# Side-chain replacements in a minibinder for a DUF3060 domain-containing protein

The target is a DUF3060 domain-containing protein from Mycobacteriaceae.

Target sequence: MPPGSTFSVSGTHKQVAVYCDECSVNVSGVSNTVEILGNCDTLTVSGVENAVTVDTAVKIGVSGFDNRVTYHSGEPDVSKSGNNNTVQQG

Starting binder sequence: SNYGMFFDKDETEEDKEEALRTFLTALKNVDPKNKEIVRQLGEIFEEVKKEFEKSGISFEGDPLYKKFMALYEKIMSN

The predicted pose of the binder on its target:
């Protein structure tokens, strides 16, 4: 896919793995588990209790409730709002 | 729309019950004086409810739905 593709994940209890080459990923819904392989441009997570991992990202935005985002390397520009959300390197 | 590798599954009644328990827990853990954060939770709740309805799963008559709405309305009316 060309750089800049957008993927969206929503629903409840979905398990998703995507390959990302400078893509944008939007995660919403409840208790979804998302693994993003490769180099993401923009990752946006909202909803409740979503768990997202990404190799690298340029920007990470998290809102909603009880979401957990882990990036493996890099220095993303992180914006957090909402309640009890976590963005950490792991 | 979803891309990549995932198991494409239909929503179930069990998924509904777990989502409702998740929303109740989230609502009980927020500061009820922070009406903006409570309102945000309510908006997410309505979006999720609509997704279940598109899958043919109704919240009507569900005891956990009634508990969530009762608590939400109590917080927002104060």

All structures and effects on binding described here are computed predictions, not measurements.

## Q40W and V48L

Both replacements are in the binder's second helix, where Gln40 rests against target Phe65 and Val48 against target Val30. Set against the running best, here the starting design, this variant is predicted to be a far weaker binder. It has no reliable modelled pose, so the new contacts are unknown, although the larger side chains may crowd the interface. Neither replacement is kept.

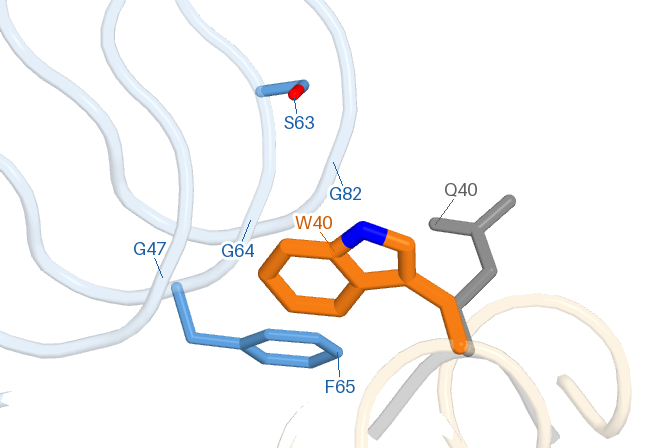
Q40W laid onto the earlier pose near target Gly47, Phe65 and Gly82, with the old side chain gray, the new one orange and target residues blue. Dashes in these pictures mark polar contacts in a single prediction; the text counts only contacts that most of the models share.

## F6G and I37L

Binder Phe6, in the strand, lies against target Val16, while Ile37 in the second helix contacts target Phe65 and Gly82. Against the running best, the variant wins on predicted affinity.

Gly6 only grazes target residues 15 to 17, whereas Leu37 keeps both old contacts and adds target Asn83. Binder Lys9 loses its hydrogen bond to the target Thr12 backbone. Leucine branches farther from the backbone than isoleucine and may fit these target loops better, but either replacement could be responsible. Both go into the running best.

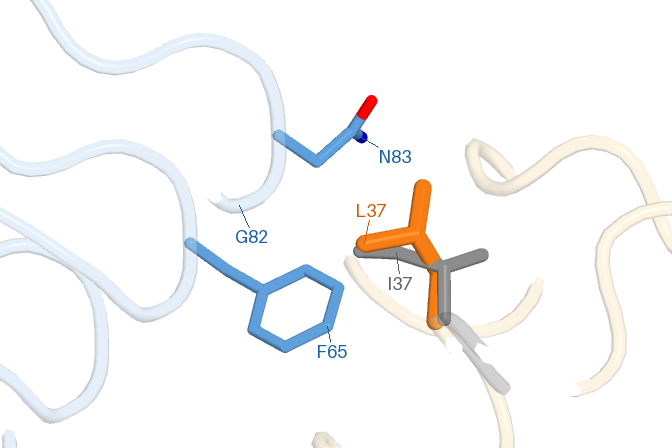
I37L beside target Phe65, Gly82 and Asn83.

## F7L and I44V

Binder Phe7 pairs with target Gln15 through a backbone hydrogen bond, and Ile44 in the second helix touches target Gly47 and Phe65. The computed effect of this variant is unfavorable for binding.

Leu7 hardly meets Gln15, and the shorter Val44 keeps Gly47 but no longer reaches Phe65. Looser strand pairing and less buried hydrophobic surface are both plausible costs, and the pair is dropped.

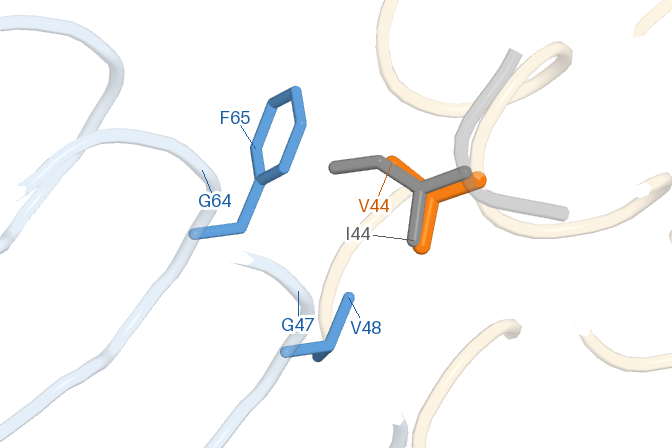
I44V among target Gly47, Val48, Gly64 and Phe65.

## D8Y and E11S

In the loop after the binder's strand, Asp8 forms a salt bridge with target Lys14, and Glu11 hydrogen-bonds to the target Thr12 backbone. The prediction puts the effect on binding as strongly unfavorable.

Tyr8 lies against target Lys14 and Val16 but offers no negative charge, and Ser11 makes no lasting contact. The new packing probably cannot repay the loss of the polar anchors. The running best stands.

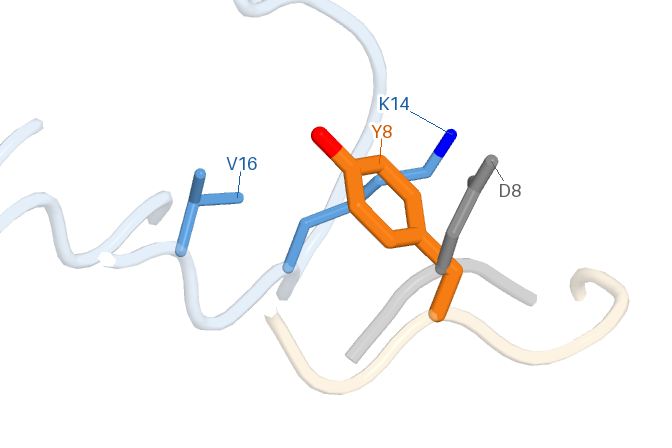
D8Y next to target Lys14 and Val16.

## L41Y and E51F

Along the binder's second helix, Leu41 contacts target Phe65, while Glu51 just brushes target Ser10 and Gly11. Should these replacements be made, recognition of the target is expected to deteriorate sharply.

The variant cannot be placed on the target with confidence. One or both rings may be too bulky, but there are no dependable contacts to check that against. Both are discarded.

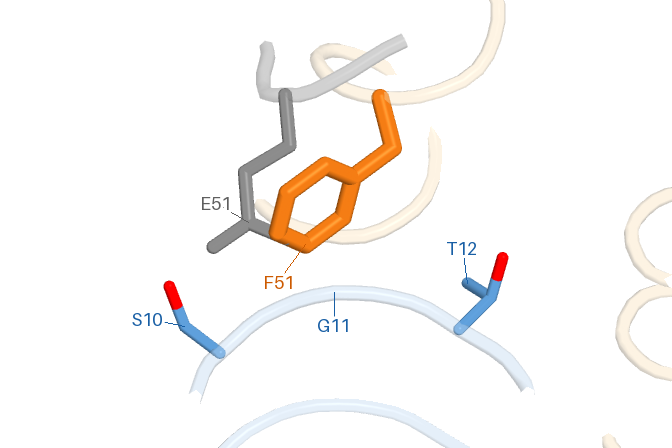
E51F near target Ser10, Gly11 and Thr12.

## F7Y and N29D

Binder Phe7 shares a backbone hydrogen bond with target Gln15, and Asn29 in the first helix lightly touches target Asn83. Set against the running best, the variant is modelled as a roughly equivalent binder.

Tyr7 preserves the backbone bond, which the Leu7 variant lacks, so an aromatic ring may help seat the strand. Asp29 gains a hydrogen bond to target Asn84, while binder Tyr3 loses its packing against target Tyr19. These shifts may cancel or simply matter little. Neither replacement is carried forward.

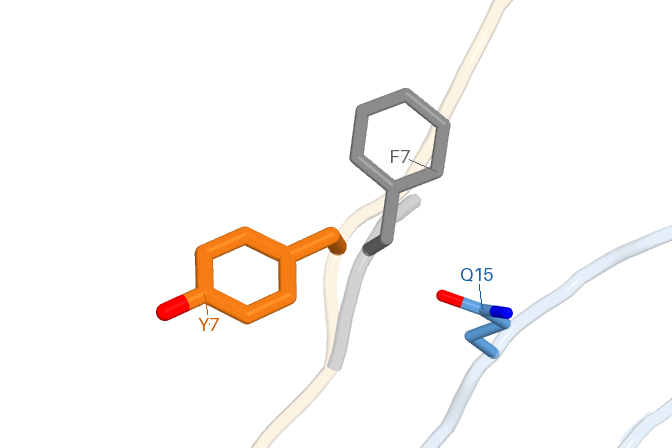
F7Y alongside target Gln15.

## Y3P and L37S

In the binder's strand, Tyr3 both packs against target Tyr19 and hydrogen-bonds to it backbone to backbone. Binder Leu37 covers target Phe65, Gly82 and Asn83. Against the running best, the variant loses heavily on predicted affinity.

Pro3 has no stable contact, and Ser37 retains only Phe65. Proline lacks a backbone NH and may distort the strand, while small, polar serine probably leaves the target patch poorly covered. Both are rejected.

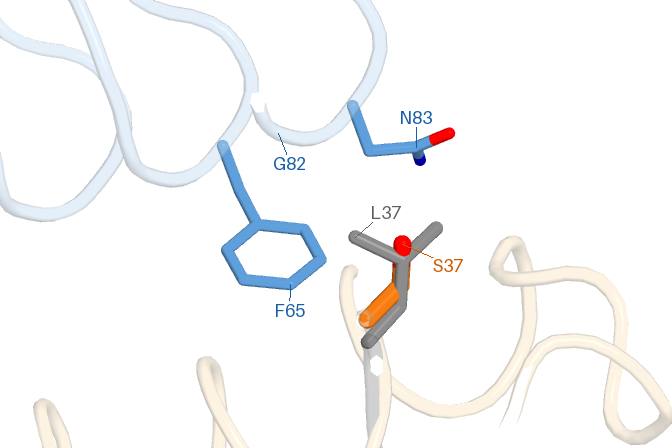
L37S facing target Phe65, Gly82 and Asn83.

## D8T and V30G

Both positions are in binder loops, with Asp8 salt-bridged to target Lys14 and Val30 leaning on target Phe65. The computed effect is very unfavorable for binding.

No trustworthy pose emerges, so any explanation is tentative. Threonine cannot form the salt bridge, and glycine removes a hydrophobic side chain while making the loop more flexible. The running best is unchanged.

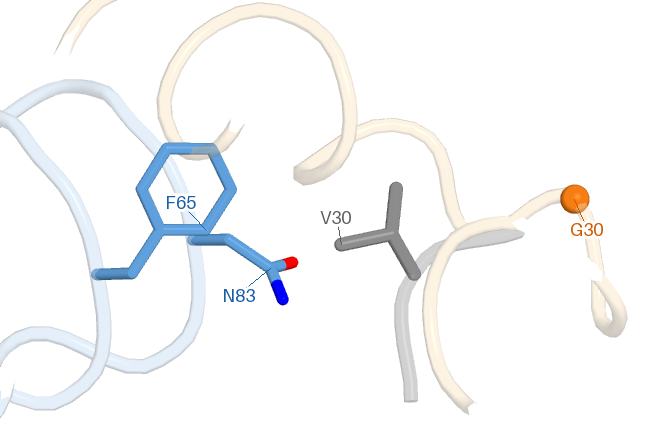
V30G laid onto the earlier pose, near target Phe65 and Asn83.

## N2Y and Y3V

Near the binder's N terminus, Asn2 nestles among target Ser5, Phe7, Cys20, Asp21 and Cys23, hydrogen-bonding to Ser5 and the Asp21 backbone. Binder Tyr3 pairs with target Tyr19. The predicted effect on binding is about nil.

Tyr2 contacts only target Tyr19, and Val3 skims target Val18 and Tyr19. Elsewhere, binder Asp8 gains packing against target Lys14, and binder Val48 against target Gly29. Either those gains compensate or the terminal contacts are worth less than they appear. The variant is not adopted.

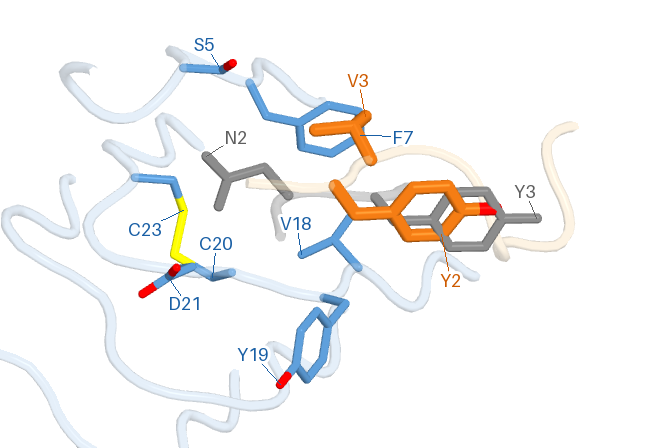
N2Y and Y3V with target Ser5, Phe7, Tyr19, Asp21 and their neighbors.

## A19L and F23H

In the binder's first helix, Ala19 scarcely reaches target Thr12 and Val30, and Phe23 sits on target Val30 and Val48. With these replacements, recognition is expected to become much poorer.

Leu19 now packs against target Val30, and His23 touches both valines. Binder Glu18 gains a hydrogen bond to target Ser31 but comes close to the like charge of target Glu49, and binder Glu11 loses its bond to Thr12. A polar imidazole probably suits the valines poorly, and Leu19 may also displace the helix. Neither is kept.

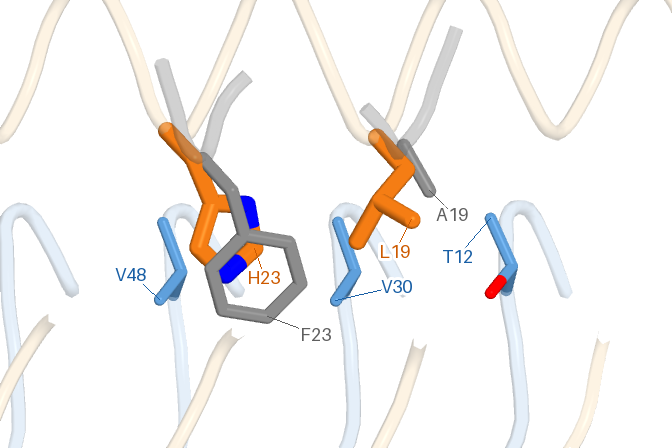
A19L and F23H against target Thr12, Val30 and Val48.

## Y3A and L37I

This variant trims binder Tyr3, the partner of target Tyr19, and restores isoleucine where Leu37 meets target Phe65, Gly82 and Asn83. Set against the running best, it is a weaker binder in the prediction.

Ala3 touches target Phe7 instead of Tyr19, Ile37 keeps leucine's partners, and binder Ala19 gains contact with target Val30. Because the Val3 variant gives up the Tyr19 pairing at no net cost, that loss is an incomplete explanation. Alanine's lower strand propensity or isoleucine's shape may contribute. Tyr3 and Leu37 stay.

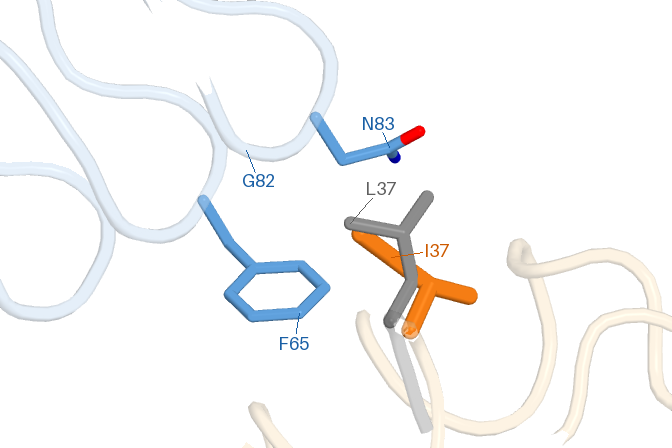
L37I beside target Phe65, Gly82 and Asn83.

## G4L and L37H

Gly4 in the binder's strand makes only glancing contact with target Phe7, Ala17 and Val18, and Leu37 occupies the patch around target Phe65. Against the running best, the variant loses on modelled affinity.

Leu4 packs against target Phe7, Val16 and Val18, and His37 keeps leucine's partners. Binder Lys9 regains its bond to target Thr12, but binder Val30 leaves Phe65. Histidine's polarity beside that ring may outweigh the added packing, though the contacts do not settle it. The pair is dropped.

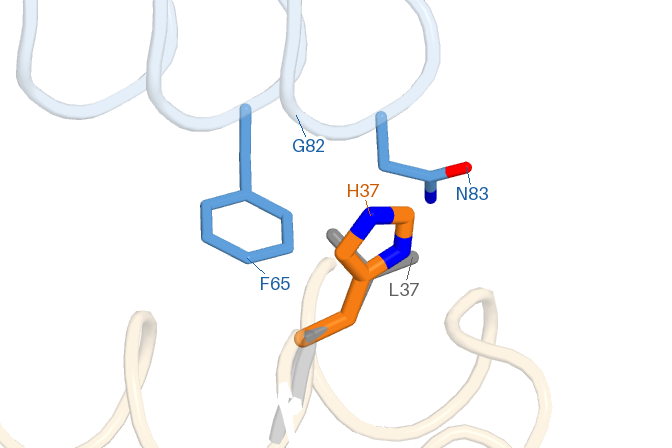
L37H with target Phe65, Gly82 and Asn83.

## E18H and I44H

Glu18 in the binder's first helix rests on target His13, and Ile44 in the second on target Gly47 and Phe65. The computed effect is highly unfavorable for binding.

His18 keeps His13 and adds a hydrogen bond to target Ser31. His44 touches target Val48 and Phe65 but loses Gly47. Burying a polar ring between hydrophobic residues is a likely cost, although a share for His18 cannot be excluded. The running best stands.

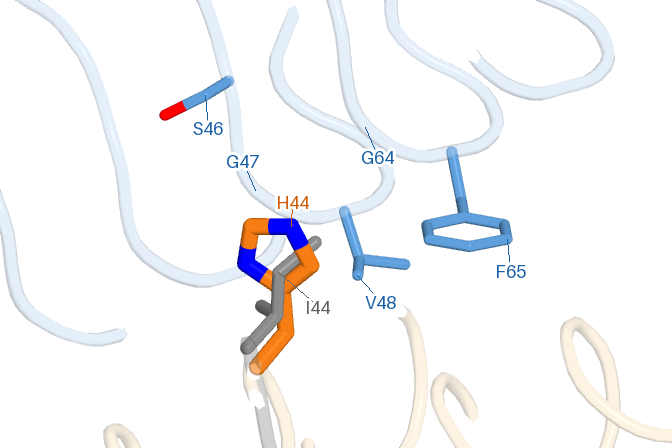
I44H among target Gly47, Val48, Gly64 and Phe65.

## G6S and L37Y

Binder Gly6 lies loosely alongside target residues 15 to 17, and Leu37 contacts target Phe65, Gly82 and Asn83. The prediction rates the effect on binding as severely unfavorable.

Ser6 now touches target Val16, while Tyr37 keeps the old partners and adds a hydrogen bond to the Gly82 backbone. These contacts do not explain the result, though tyrosine may be too large to sit comfortably. Neither replacement goes forward.

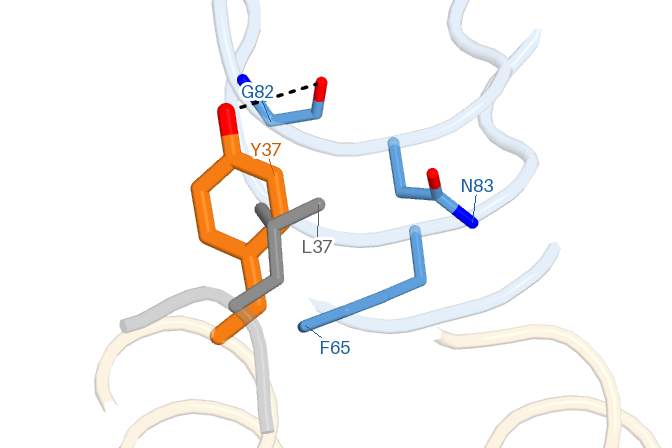
L37Y against target Phe65, Gly82 and Asn83.

## K9F and E11F

In the loop after the binder's strand, Lys9 grazes target residues 12 to 14, and Glu11 hydrogen-bonds to the target Thr12 backbone. Should both become phenylalanine, predicted recognition falls steeply.

Phe9 contacts target Ser10, Lys14 and Val16, and Phe11 trades the hydrogen bond for contact with target Gly11. Binder Met5 gains target Phe7 and binder Asp15 bridges to Lys14, but binder Phe52 loses Thr12. Such scattered changes suggest that the rings force a less favorable seating. Both are discarded.

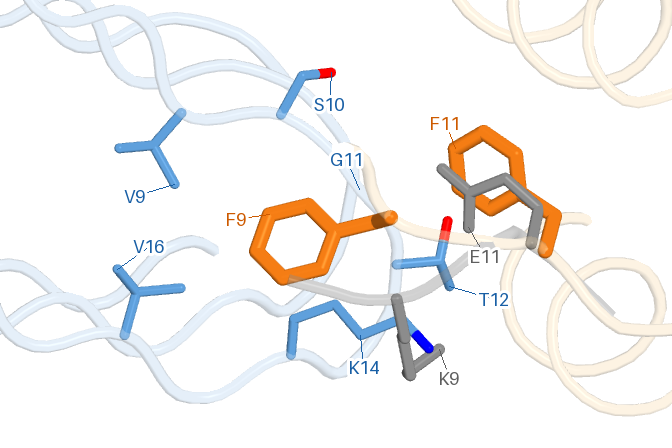
K9F and E11F, with the old binder laid onto the new pose, near target Ser10, Gly11, Thr12, Lys14 and Val16.

## T22I and F23L

In the binder's first helix, Thr22 touches target Val30, Val48 and Glu49, and Phe23 touches the same valines. Set against the running best, the variant is predicted to be a stronger binder.

Ile22 keeps threonine's partners, while Leu23 retains only target Val30. Binder Ala19 gains target Val30 and binder Ile44 gains target Val48, although binder Val30 loses target Phe65. Exchanging a hydroxyl for hydrocarbon probably suits the valines, and the smaller Leu23 may let the helices settle closer. Their contributions cannot be separated, and both are kept.

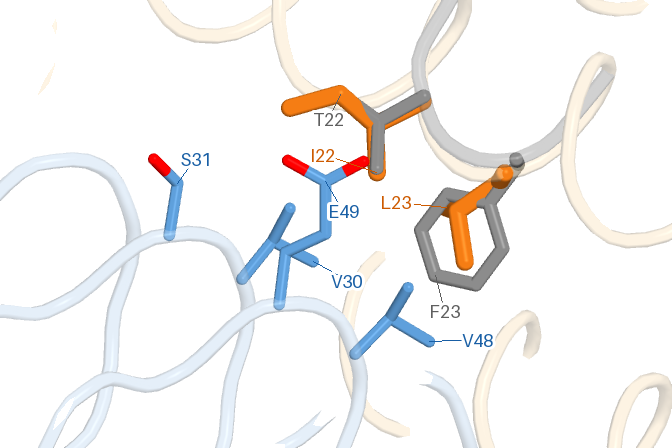
T22I and F23L over target Val30, Ser31, Val48 and Glu49.

## The resulting design

The best design overall carries F6G, T22I, F23L and I37L. Its modelled interface is confident, and it is predicted to bind far better than the start.

Final binder sequence: SNYGMGFDKDETEEDKEEALRILLTALKNVDPKNKELVRQLGEIFEEVKKEFEKSGISFEGDPLYKKFMALYEKIMSN

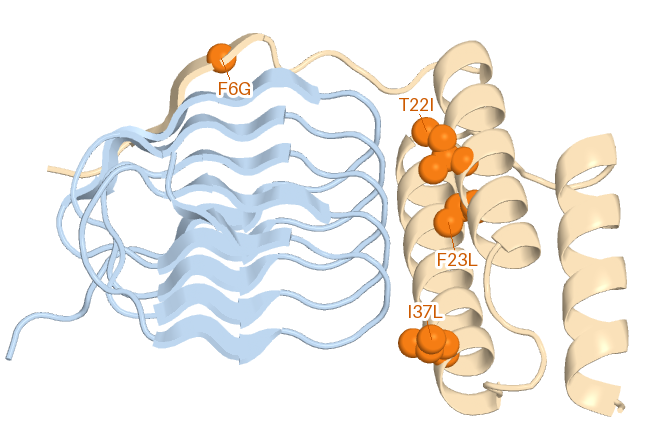
The final complex, with the target pale blue, the binder pale orange and side chains that differ from the start as orange spheres.

## What this target wants from a binder

Every variant changes two positions, so single-residue preferences are inferences. The predictions favor a binder strand whose residues 3, 5 and 7 pair through the backbone with target Tyr19, Ala17 and Gln15. An aromatic residue appears to suit position 7, glycine serves at 6, and positions 2 and 3 allow some variation. In the following loop, acidic residues are favored at 8 and 11: in the final model both form salt bridges with target Lys14, and Glu11 also holds the target Thr12 backbone.

On the helices, the predictions favor medium-sized aliphatic side chains. Binder Ile22, Leu23 and Val48 cover target Val30, while binder Leu37, Leu41 and Ile44 surround target Phe65, with Ile22 and Ile44 also reaching target Val48.

The predictions argue against polar residues at binder positions 23, 37 and 44, bulky rings at the tested sites on the second helix, proline in the strand, and removal of the loop's acidic residues. They appear to reward matching shape and polarity more than simply adding contacts.